# Side-chain edits in a minibinder against a DUF4160 protein

The target was a bacterial DUF4160 domain-containing protein, possibly just one domain of it. Its binding site was a largely hydrophobic helical surface bordered by strands and loops.

Target sequence: MPSLFQIGSYKVFFWSNENNEPIHVHISKGKPAANATKVWLTSGGGCVLANNNGKIPQKELNELLEIIAAQYFLICSEWKEHFCTEEIAYYC

Starting 85-residue minibinder: SEEEEAEVDPNTPAGKRRMRRFLLRMLGKNLDILIKEKPDKAIAEKIAALKEKLGKVLASDDDKEFDEMLAELMKVLKDDAKKLQ

A model of the two together, with the target as the first chain:
Amino acid sequence: MPSLFQIGSYKVFFWSNENNEPIHVHISKGKPAANATKVWLTSGGGCVLANNNGKIPQKELNELLEIIAAQYFLICSEWKEHFCTEEIAYYC
Amino acid sequence: SEEEEAEVDPNTPAGKRRMRRFLLRMLGKNLDILIKEKPDKAIAEKIAALKEKLGKVLASDDDKEFDEMLAELMKVLKDDAKKLQ
Repeated sequence: MPSLFQIGSYKVFFWSNENNEPIHVHISKGKPAANATKVWLTSGGGCVLANNNGKIPQKELNELLEIIAAQYFLICSEWKEHFCTEEIAYYC
Repeated sequence: SEEEEAEVDPNTPAGKRRMRRFLLRMLGKNLDILIKEKPDKAIAEKIAALKEKLGKVLASDDDKEFDEMLAELMKVLKDDAKKLQ
């Protein structure tokens, strides 16, 4: 499981076995969990919330989404390297 | 990597400074990735200027400069992401 970065108590990551998925990250408070909040990276840059199943308070969620969007190129680079791909699929 | 070494309480001033420094370094990695993609001259010069400024801010211990640099990089990398490719 690649952990991309941690902001306070929140860990931003993606699961190791998502080879055929559109690019996304999860956010969890503390250790990663199956119900972590999910965020899509978009093909035009930036990101959109897929779900907030982790129930992150809205103010903190907004801040985390801004940070994820600003890390767009790093996340894409880590995704390509981890899944050994040169082409990223986007949900949106 | 030392990015996840957050043994300091993040709600203290020292913890917040460590978090800002960590985030600035991560944003700098995004600039490194962009320059390797061989952007045109105007974009490359903008990225180089941002990297130089970031280096000076990271060498300082000034929270106001950290916050200002963070806001600048967040705007450039978030709002202009597709224009930087």

No affinity measurements back what follows; structures and outcomes alike were computed.

The binder started with helices 2 and 4 against target Ile67, Ala70, Phe73 and Leu74, and helix 2 also reached target strand residues Phe5 and Ile7. Each variant was made from, and compared with, the incumbent, meaning the best design so far.

## Variant 1: Ile33Leu

With Ile33Leu applied to the binder, predicted binding went down sharply. Ile33, on helix 2, had rested against target Phe73, Leu74 and Ser77, and the leucine version could not be placed reliably. Leucine is similarly hydrophobic but branches farther from the backbone, so shape probably mattered.

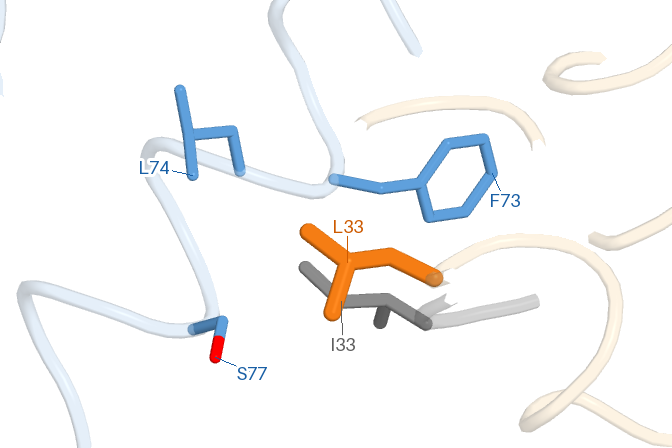
Ile33Leu, with the old side chain gray, the new one orange, and target Phe73, Leu74 and Ser77 blue. These views use one predicted model apiece and draw its polar contacts as dashes; the text goes by what most predictions agree on, which may be fewer bonds.

## Variant 2: Leu27Gln and Lys82His

Leu27Gln with Lys82His was predicted to leave the binder far less able to bind. Leu27 on helix 2 had covered target Ala70, while Lys82 on helix 4 only grazed target Gly44. No dependable complex emerged. A polar amide would suit the alanine's methyl group poorly, though neither edit was tested alone.

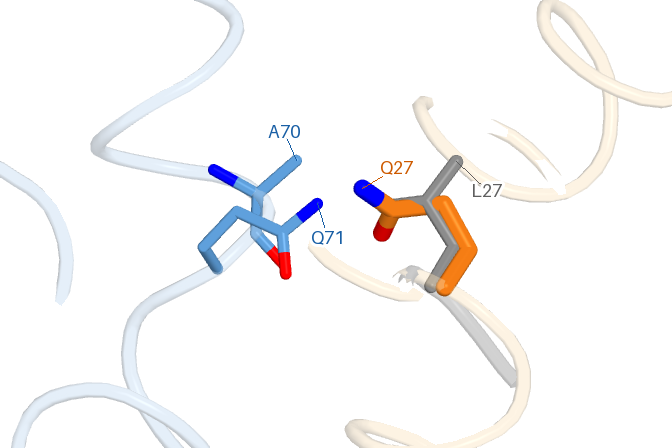
Leu27Gln laid onto the earlier design's pose, beside target Ala70 and Gln71.

## Variant 3: Leu27Glu

Benchmarked against the incumbent, Leu27Glu ranked far lower for predicted binding. Replacing just the leucine over target Ala70 was enough to leave the binding mode uncertain. Burying a carboxylate against a methyl group is costly, and both variants at this position suggested a need for a nonpolar side chain.

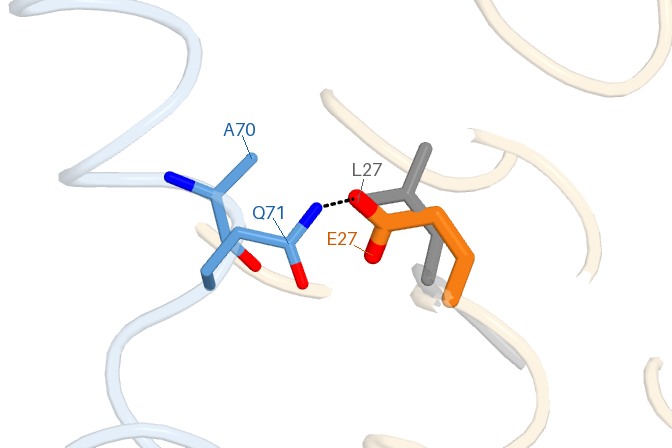
Leu27Glu near target Ala70 and Gln71.

## Variant 4: Phe22Arg and Lys78Phe

The computed binding call for Phe22Arg with Lys78Phe was a large loss. Phe22 on helix 2 had met target Phe5. Lys78 on helix 4 had lain along target Ala69 and Ala70 and formed a salt bridge with Glu66. The variant had no trustworthy pose, and either adding charge at an aromatic contact or removing the ion pair could have been responsible.

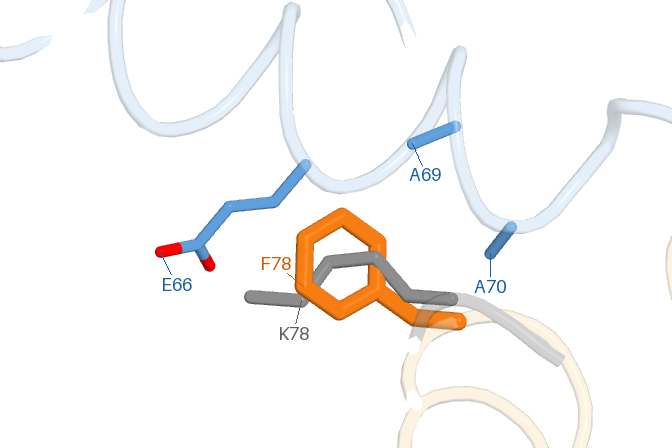
Lys78Phe with target Glu66, Ala69 and Ala70.

## Variant 5: Phe22Trp

The Phe22Trp mutant was expected to bind about as well as the incumbent. The larger ring kept its contact with target Phe5 and also reached Ile7. The strand apparently had room for it, but the extra hydrophobic contact brought no clear benefit, and the edit was not kept.

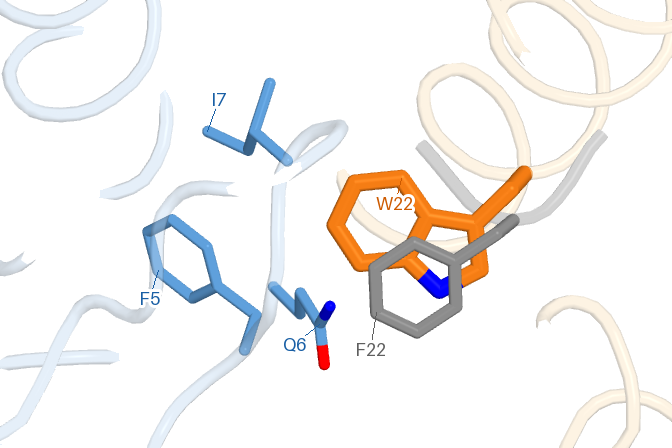
Phe22Trp beside target Phe5, Gln6 and Ile7.

## Variant 6: Met74Asp

For Met74Asp, predicted binding deteriorated severely. Binder Met74, on helix 4, had spanned target Glu66, Ile67 and Ala70, whereas the aspartate version found no convincing placement. A short, charged side chain probably lost that packing and may also have been repelled by the target glutamate.

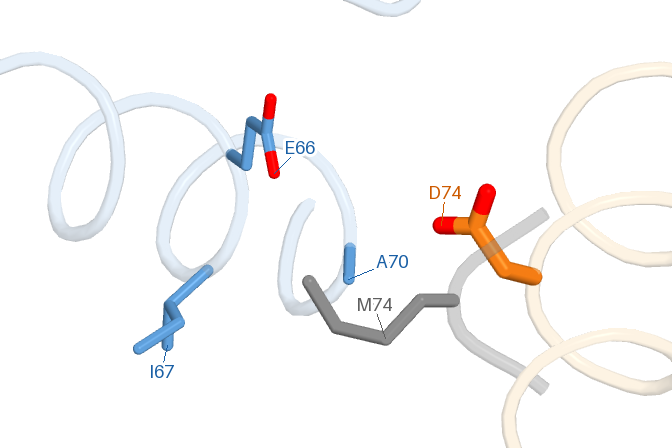
Met74Asp with target Glu66, Ile67 and Ala70.

## Variant 7: Phe22Tyr

When Phe22Tyr was applied, predicted binding went up. Tyrosine retained the contact with target Phe5, leaned against Gln6 and hydrogen-bonded to the Gln6 backbone. Elsewhere, binder Leu27 gained target Gln71, while binder Met26 lost target Leu74.

Since tryptophan's bulk had made little difference, the likely advantage was a hydroxyl positioned to pair with the strand's backbone. This variant became the incumbent.

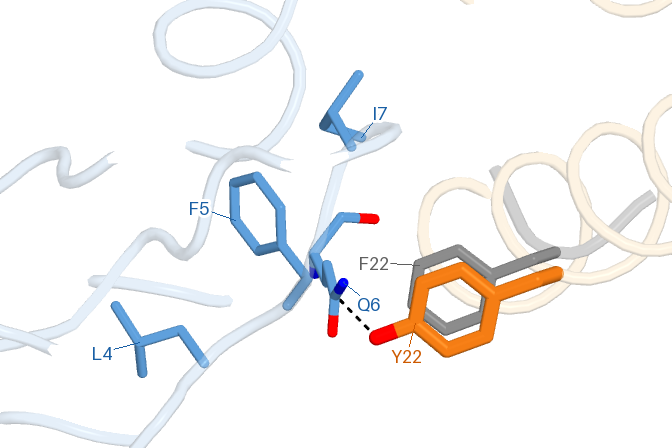
Phe22Tyr along target Leu4, Phe5, Gln6 and Ile7.

## Variant 8: Leu23Lys

Leu23Lys was predicted to leave the binder much less able to bind. Leu23 on helix 2 had sat against target Ile67, and with lysine no reliable arrangement was found. An isoleucine offers nothing to compensate a charged amine for losing water, which plausibly explained the result.

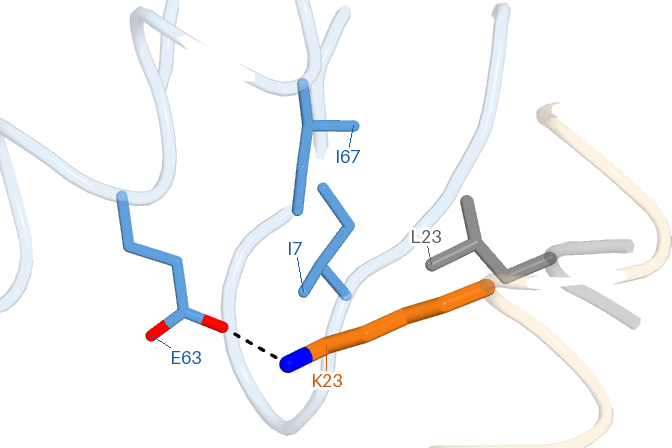
Leu23Lys near target Ile7, Glu63 and Ile67.

## Variant 9: Tyr22Phe and Leu77Phe

Against the incumbent, Tyr22Phe with Leu77Phe ranked far lower for modelled binding. The reversion removed the hydroxyl near target Gln6, while the other edit enlarged a helix 4 residue lying against target Ala70 and Phe73. The complex became uncertain. Because the starting design had docked with Phe22, crowding at binder position 77 was the likelier cause of that uncertainty.

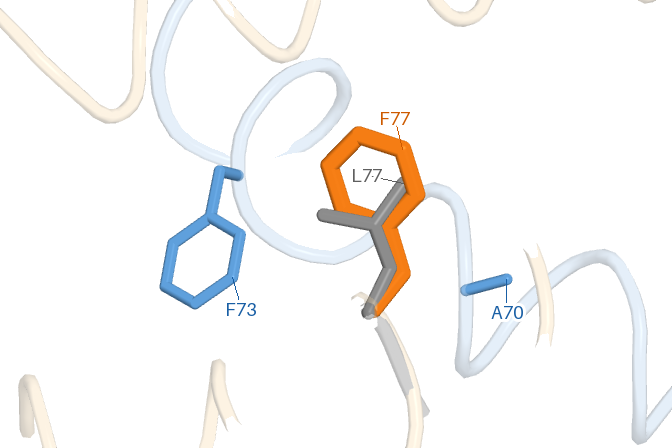
Leu77Phe laid onto the earlier design's pose, with target Ala70 and Phe73.

## Variant 10: Met74Gly

The predicted binding call for Met74Gly was a loss. Where methionine had covered target Glu66, Ile67 and Ala70, glycine scarcely reached Ala70. Binder Tyr22, Leu27 and Gln85 also lost packing against target Gln6, Gln71 and Phe73, respectively. Together with the aspartate result, this suggested that the position needed nonpolar bulk. Glycine may also have loosened the helix.

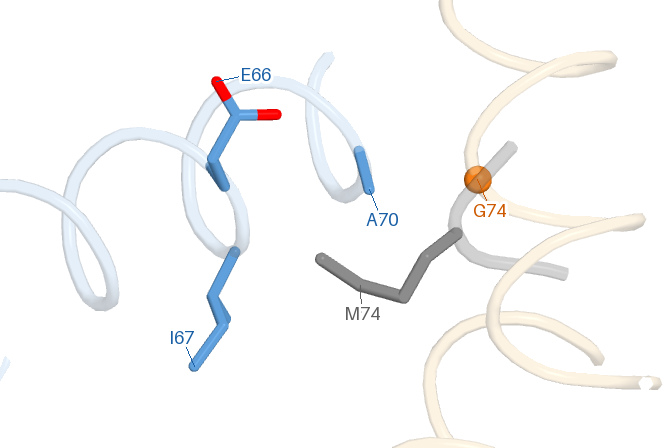
Met74Gly beside target Glu66, Ile67 and Ala70.

## Variant 11: Asp80Glu

The Asp80Glu mutant was expected to bind more avidly than the incumbent. Asp80 on helix 4 had made no consistent target contact, but glutamate reached target Phe73. Binder Ala81 gained target Gly45 and Tyr72, while binder Lys78 and Gln85 lost packing against target Glu66 and Phe73, respectively.

The extra methylene probably supplied the reach, and glutamate's greater preference for helices may have helped. The edit was carried forward alongside Tyr22.

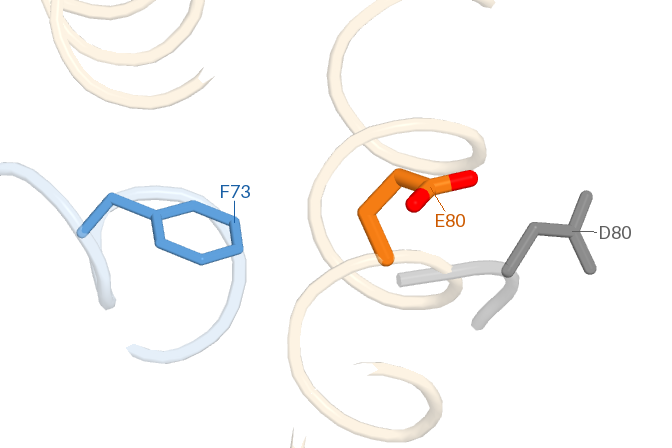
Asp80Glu beside target Phe73, with the old binder laid onto the new pose.

## Variant 12: Ala81Val

With Ala81Val, modelled binding deteriorated relative to the incumbent. Valine touched target Gly45, Tyr72 and Phe73 just as alanine had, but binder Glu80 lost its contact with Phe73. The branched side chain may have been too wide to let helix 4 sit snugly.

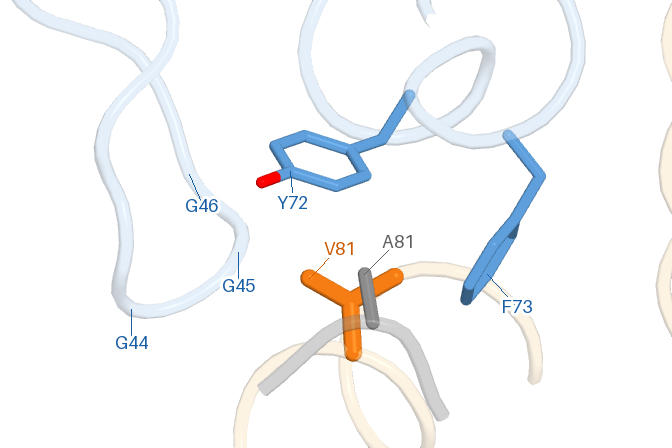
Ala81Val among target Gly44, Gly45, Gly46, Tyr72 and Phe73.

## Variant 13: Met26Phe and Gln85Phe

When Met26Phe and Gln85Phe were applied together, predicted binding went down. On helix 2, Phe26 kept target Phe5 and added Leu74. At the binder's tail, Phe85 kept target Ser43 and Gly44 and added Gly45 and Tyr72. The broader contacts did not explain the loss, and neither edit could be singled out.

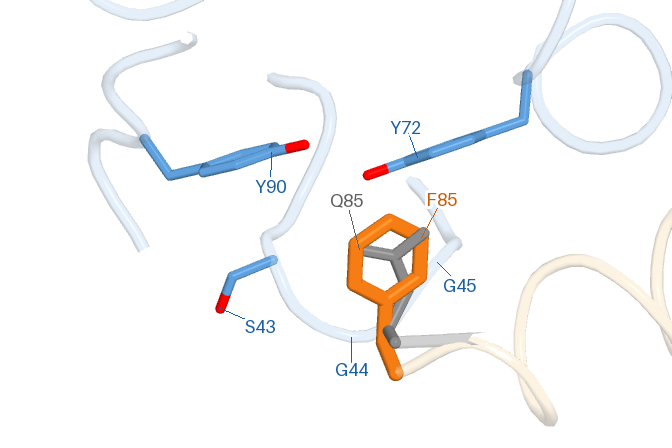
Gln85Phe with target Ser43, Gly44, Gly45, Tyr72 and Tyr90.

## Variant 14: Ile33Val

Ile33Val was predicted to leave the binder about as able to bind as before. Valine held on to target Phe73 and Ser77 but gave up Leu74. Unlike leucine, it shares isoleucine's branching at the beta carbon, which may have mattered more here than size. The incumbent kept Ile33.

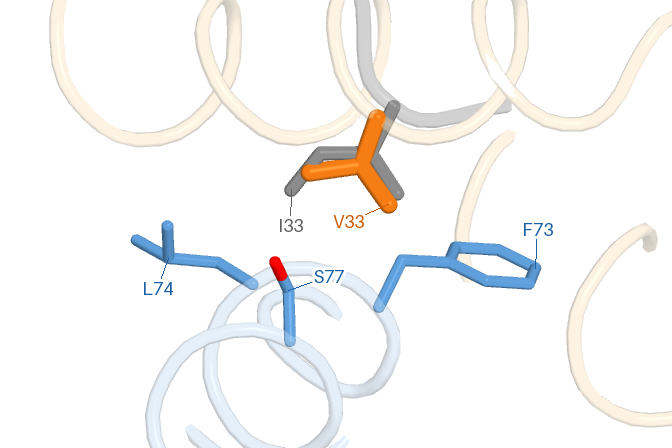
Ile33Val near target Phe73, Leu74 and Ser77.

## Variant 15: Pro10Gln and Ala81Tyr

Compared with the incumbent, Pro10Gln with Ala81Tyr ranked far lower for computed binding. In a binder loop, Gln10 reached target Gly8, where proline had had no lasting contact. Tyr81 kept alanine's partners, added target Ala69 and Ala70, and hydrogen-bonded to the backbone of Ala70 and Tyr72.

However, binder Tyr22, Ile33 and Leu77 lost packing against target Gln6, Ser77 and Ala70, respectively. The large ring may have displaced the rest of the interface, though losing the proline could also have hurt.

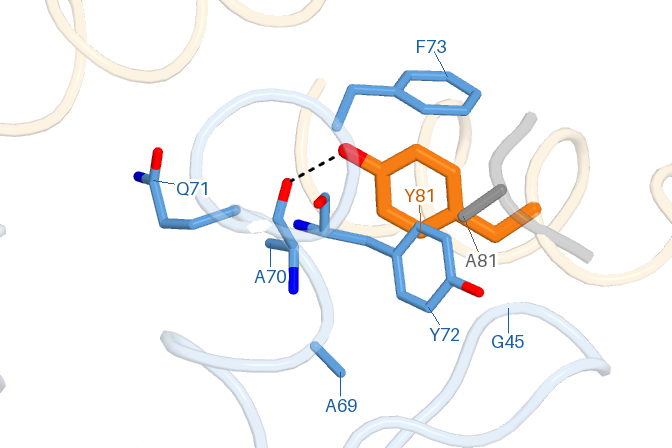
Ala81Tyr among target Gly45, Ala69, Ala70, Tyr72 and Phe73.

## Variant 16: Asn30His and Ala81Val

The computed binding call for Asn30His with Ala81Val was a heavy loss. Asn30 on helix 2 had hydrogen-bonded to target Gln71 and to the backbone of Phe73 and Leu74, and the variant yielded no credible complex. Ala81Val alone had been less damaging, so histidine probably added to the harm by failing to reproduce the amide's hydrogen-bonding geometry.

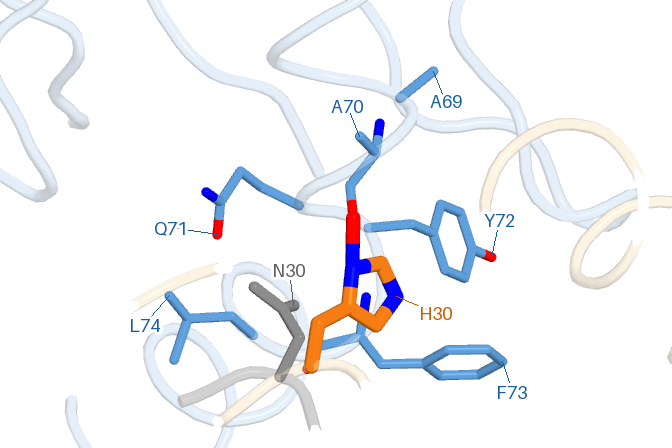
Asn30His beside the target stretch from Ala69 to Leu74.

## Variant 17: Phe66Gln and Leu84Ala

The mutant carrying Phe66Gln and Leu84Ala was expected to bind more avidly than the incumbent. Both edits lay on helix 4. Binder position 66 had no persistent target contact before or after, and Ala84 touched target Phe73 as leucine had. The contacts thus offered no explanation, and the credit could not be divided. Both edits joined the incumbent.

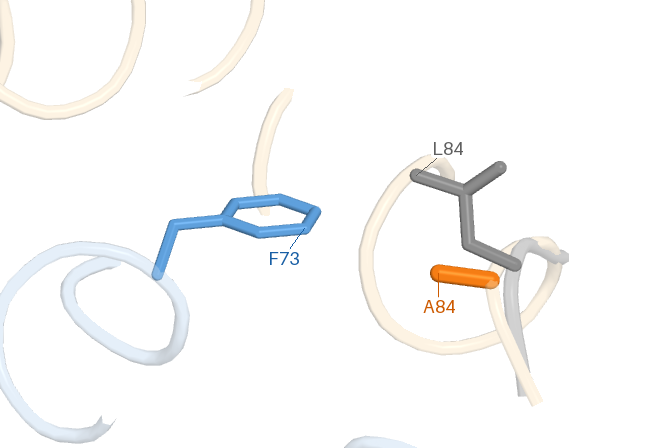
Leu84Ala next to target Phe73.

## Variant 18: Ile33Leu and Lys78Phe

For Ile33Leu with Lys78Phe, predicted binding deteriorated steeply. Leu33 still met target Phe73, Leu74 and Ser77, but Phe78 kept only target Ala69, losing Ala70 and the Glu66 salt bridge. Binder Met19 picked up target Ile7, while binder Leu27, Asn30 and Gln85 lost packing against target Gln71, Phe73 and Ser43, respectively.

Ile33Leu had already fared very poorly alone, so the cost of losing the salt bridge remained unclear.

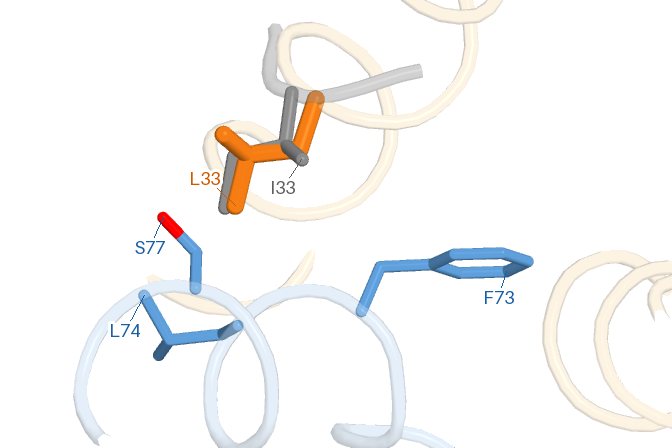
Ile33Leu with target Phe73, Leu74 and Ser77.

## Variant 19: Leu77Val

With Leu77Val applied, predicted binding went down. In the incumbent, leucine had contacted target Ala70; valine touched both Ala70 and Phe73. Binder Met19 gained target Ile7, but binder Tyr22, Leu27 and Asn30 lost packing against target Gln6, Gln71 and Phe73, respectively. The shorter residue may have shifted how the helices sat. Since the phenylalanine variant also suffered, leucine's particular shape seemed to matter.

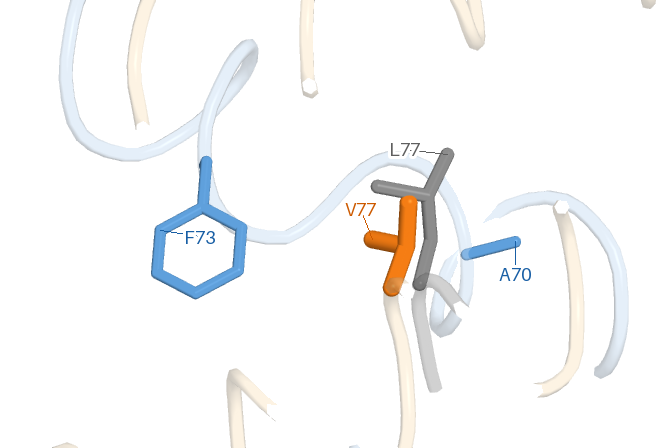
Leu77Val beside target Ala70 and Phe73.

## The best design

Variant 17 was the best overall, carrying Phe22Tyr, Phe66Gln, Asp80Glu and Leu84Ala. It ranked far above the start for predicted binding, and its interface was modelled with confidence.

Final sequence: SEEEEAEVDPNTPAGKRRMRRYLLRMLGKNLDILIKEKPDKAIAEKIAALKEKLGKVLASDDDKEQDEMLAELMKVLKDEAKKAQ

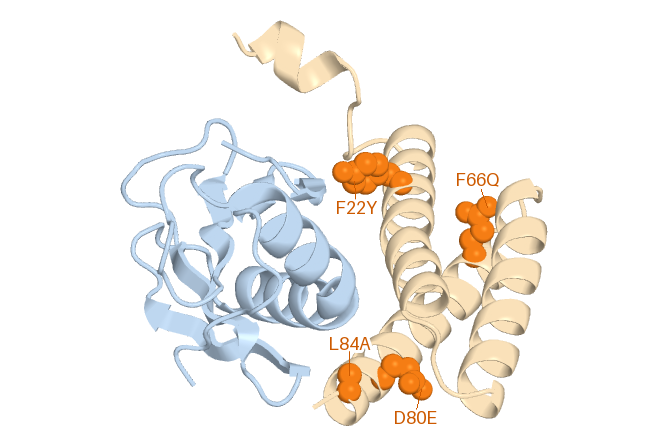
The final complex, with the target pale blue, the binder pale orange and side chains that differ from the start as orange spheres.

## What this target wants from a binder

The predictions favored nonpolar cover over target Ile67 and Ala70, supplied by binder Leu23, Leu27, Met74 and Leu77. Around target Phe73, they favored a binder with isoleucine or valine at 33, glutamate at 80 and a small alanine at 81. Binder Ala84 was supported only in combination with Gln66.

The preferred polar groups had specific partners. Binder Tyr22 bonded to the target strand's backbone, Asn30 to target Gln71 and the nearby backbone, and Lys78 to target Glu66, although the latter two binder positions were changed only in paired edits.

The predictions argued against charge at binder positions 23, 27 and 74, glycine at 74, leucine at 33, resizing 77 and adding bulk at 81. Larger rings often touched more of the target without improving predicted binding, so a new contact was best judged by what happened across the whole interface.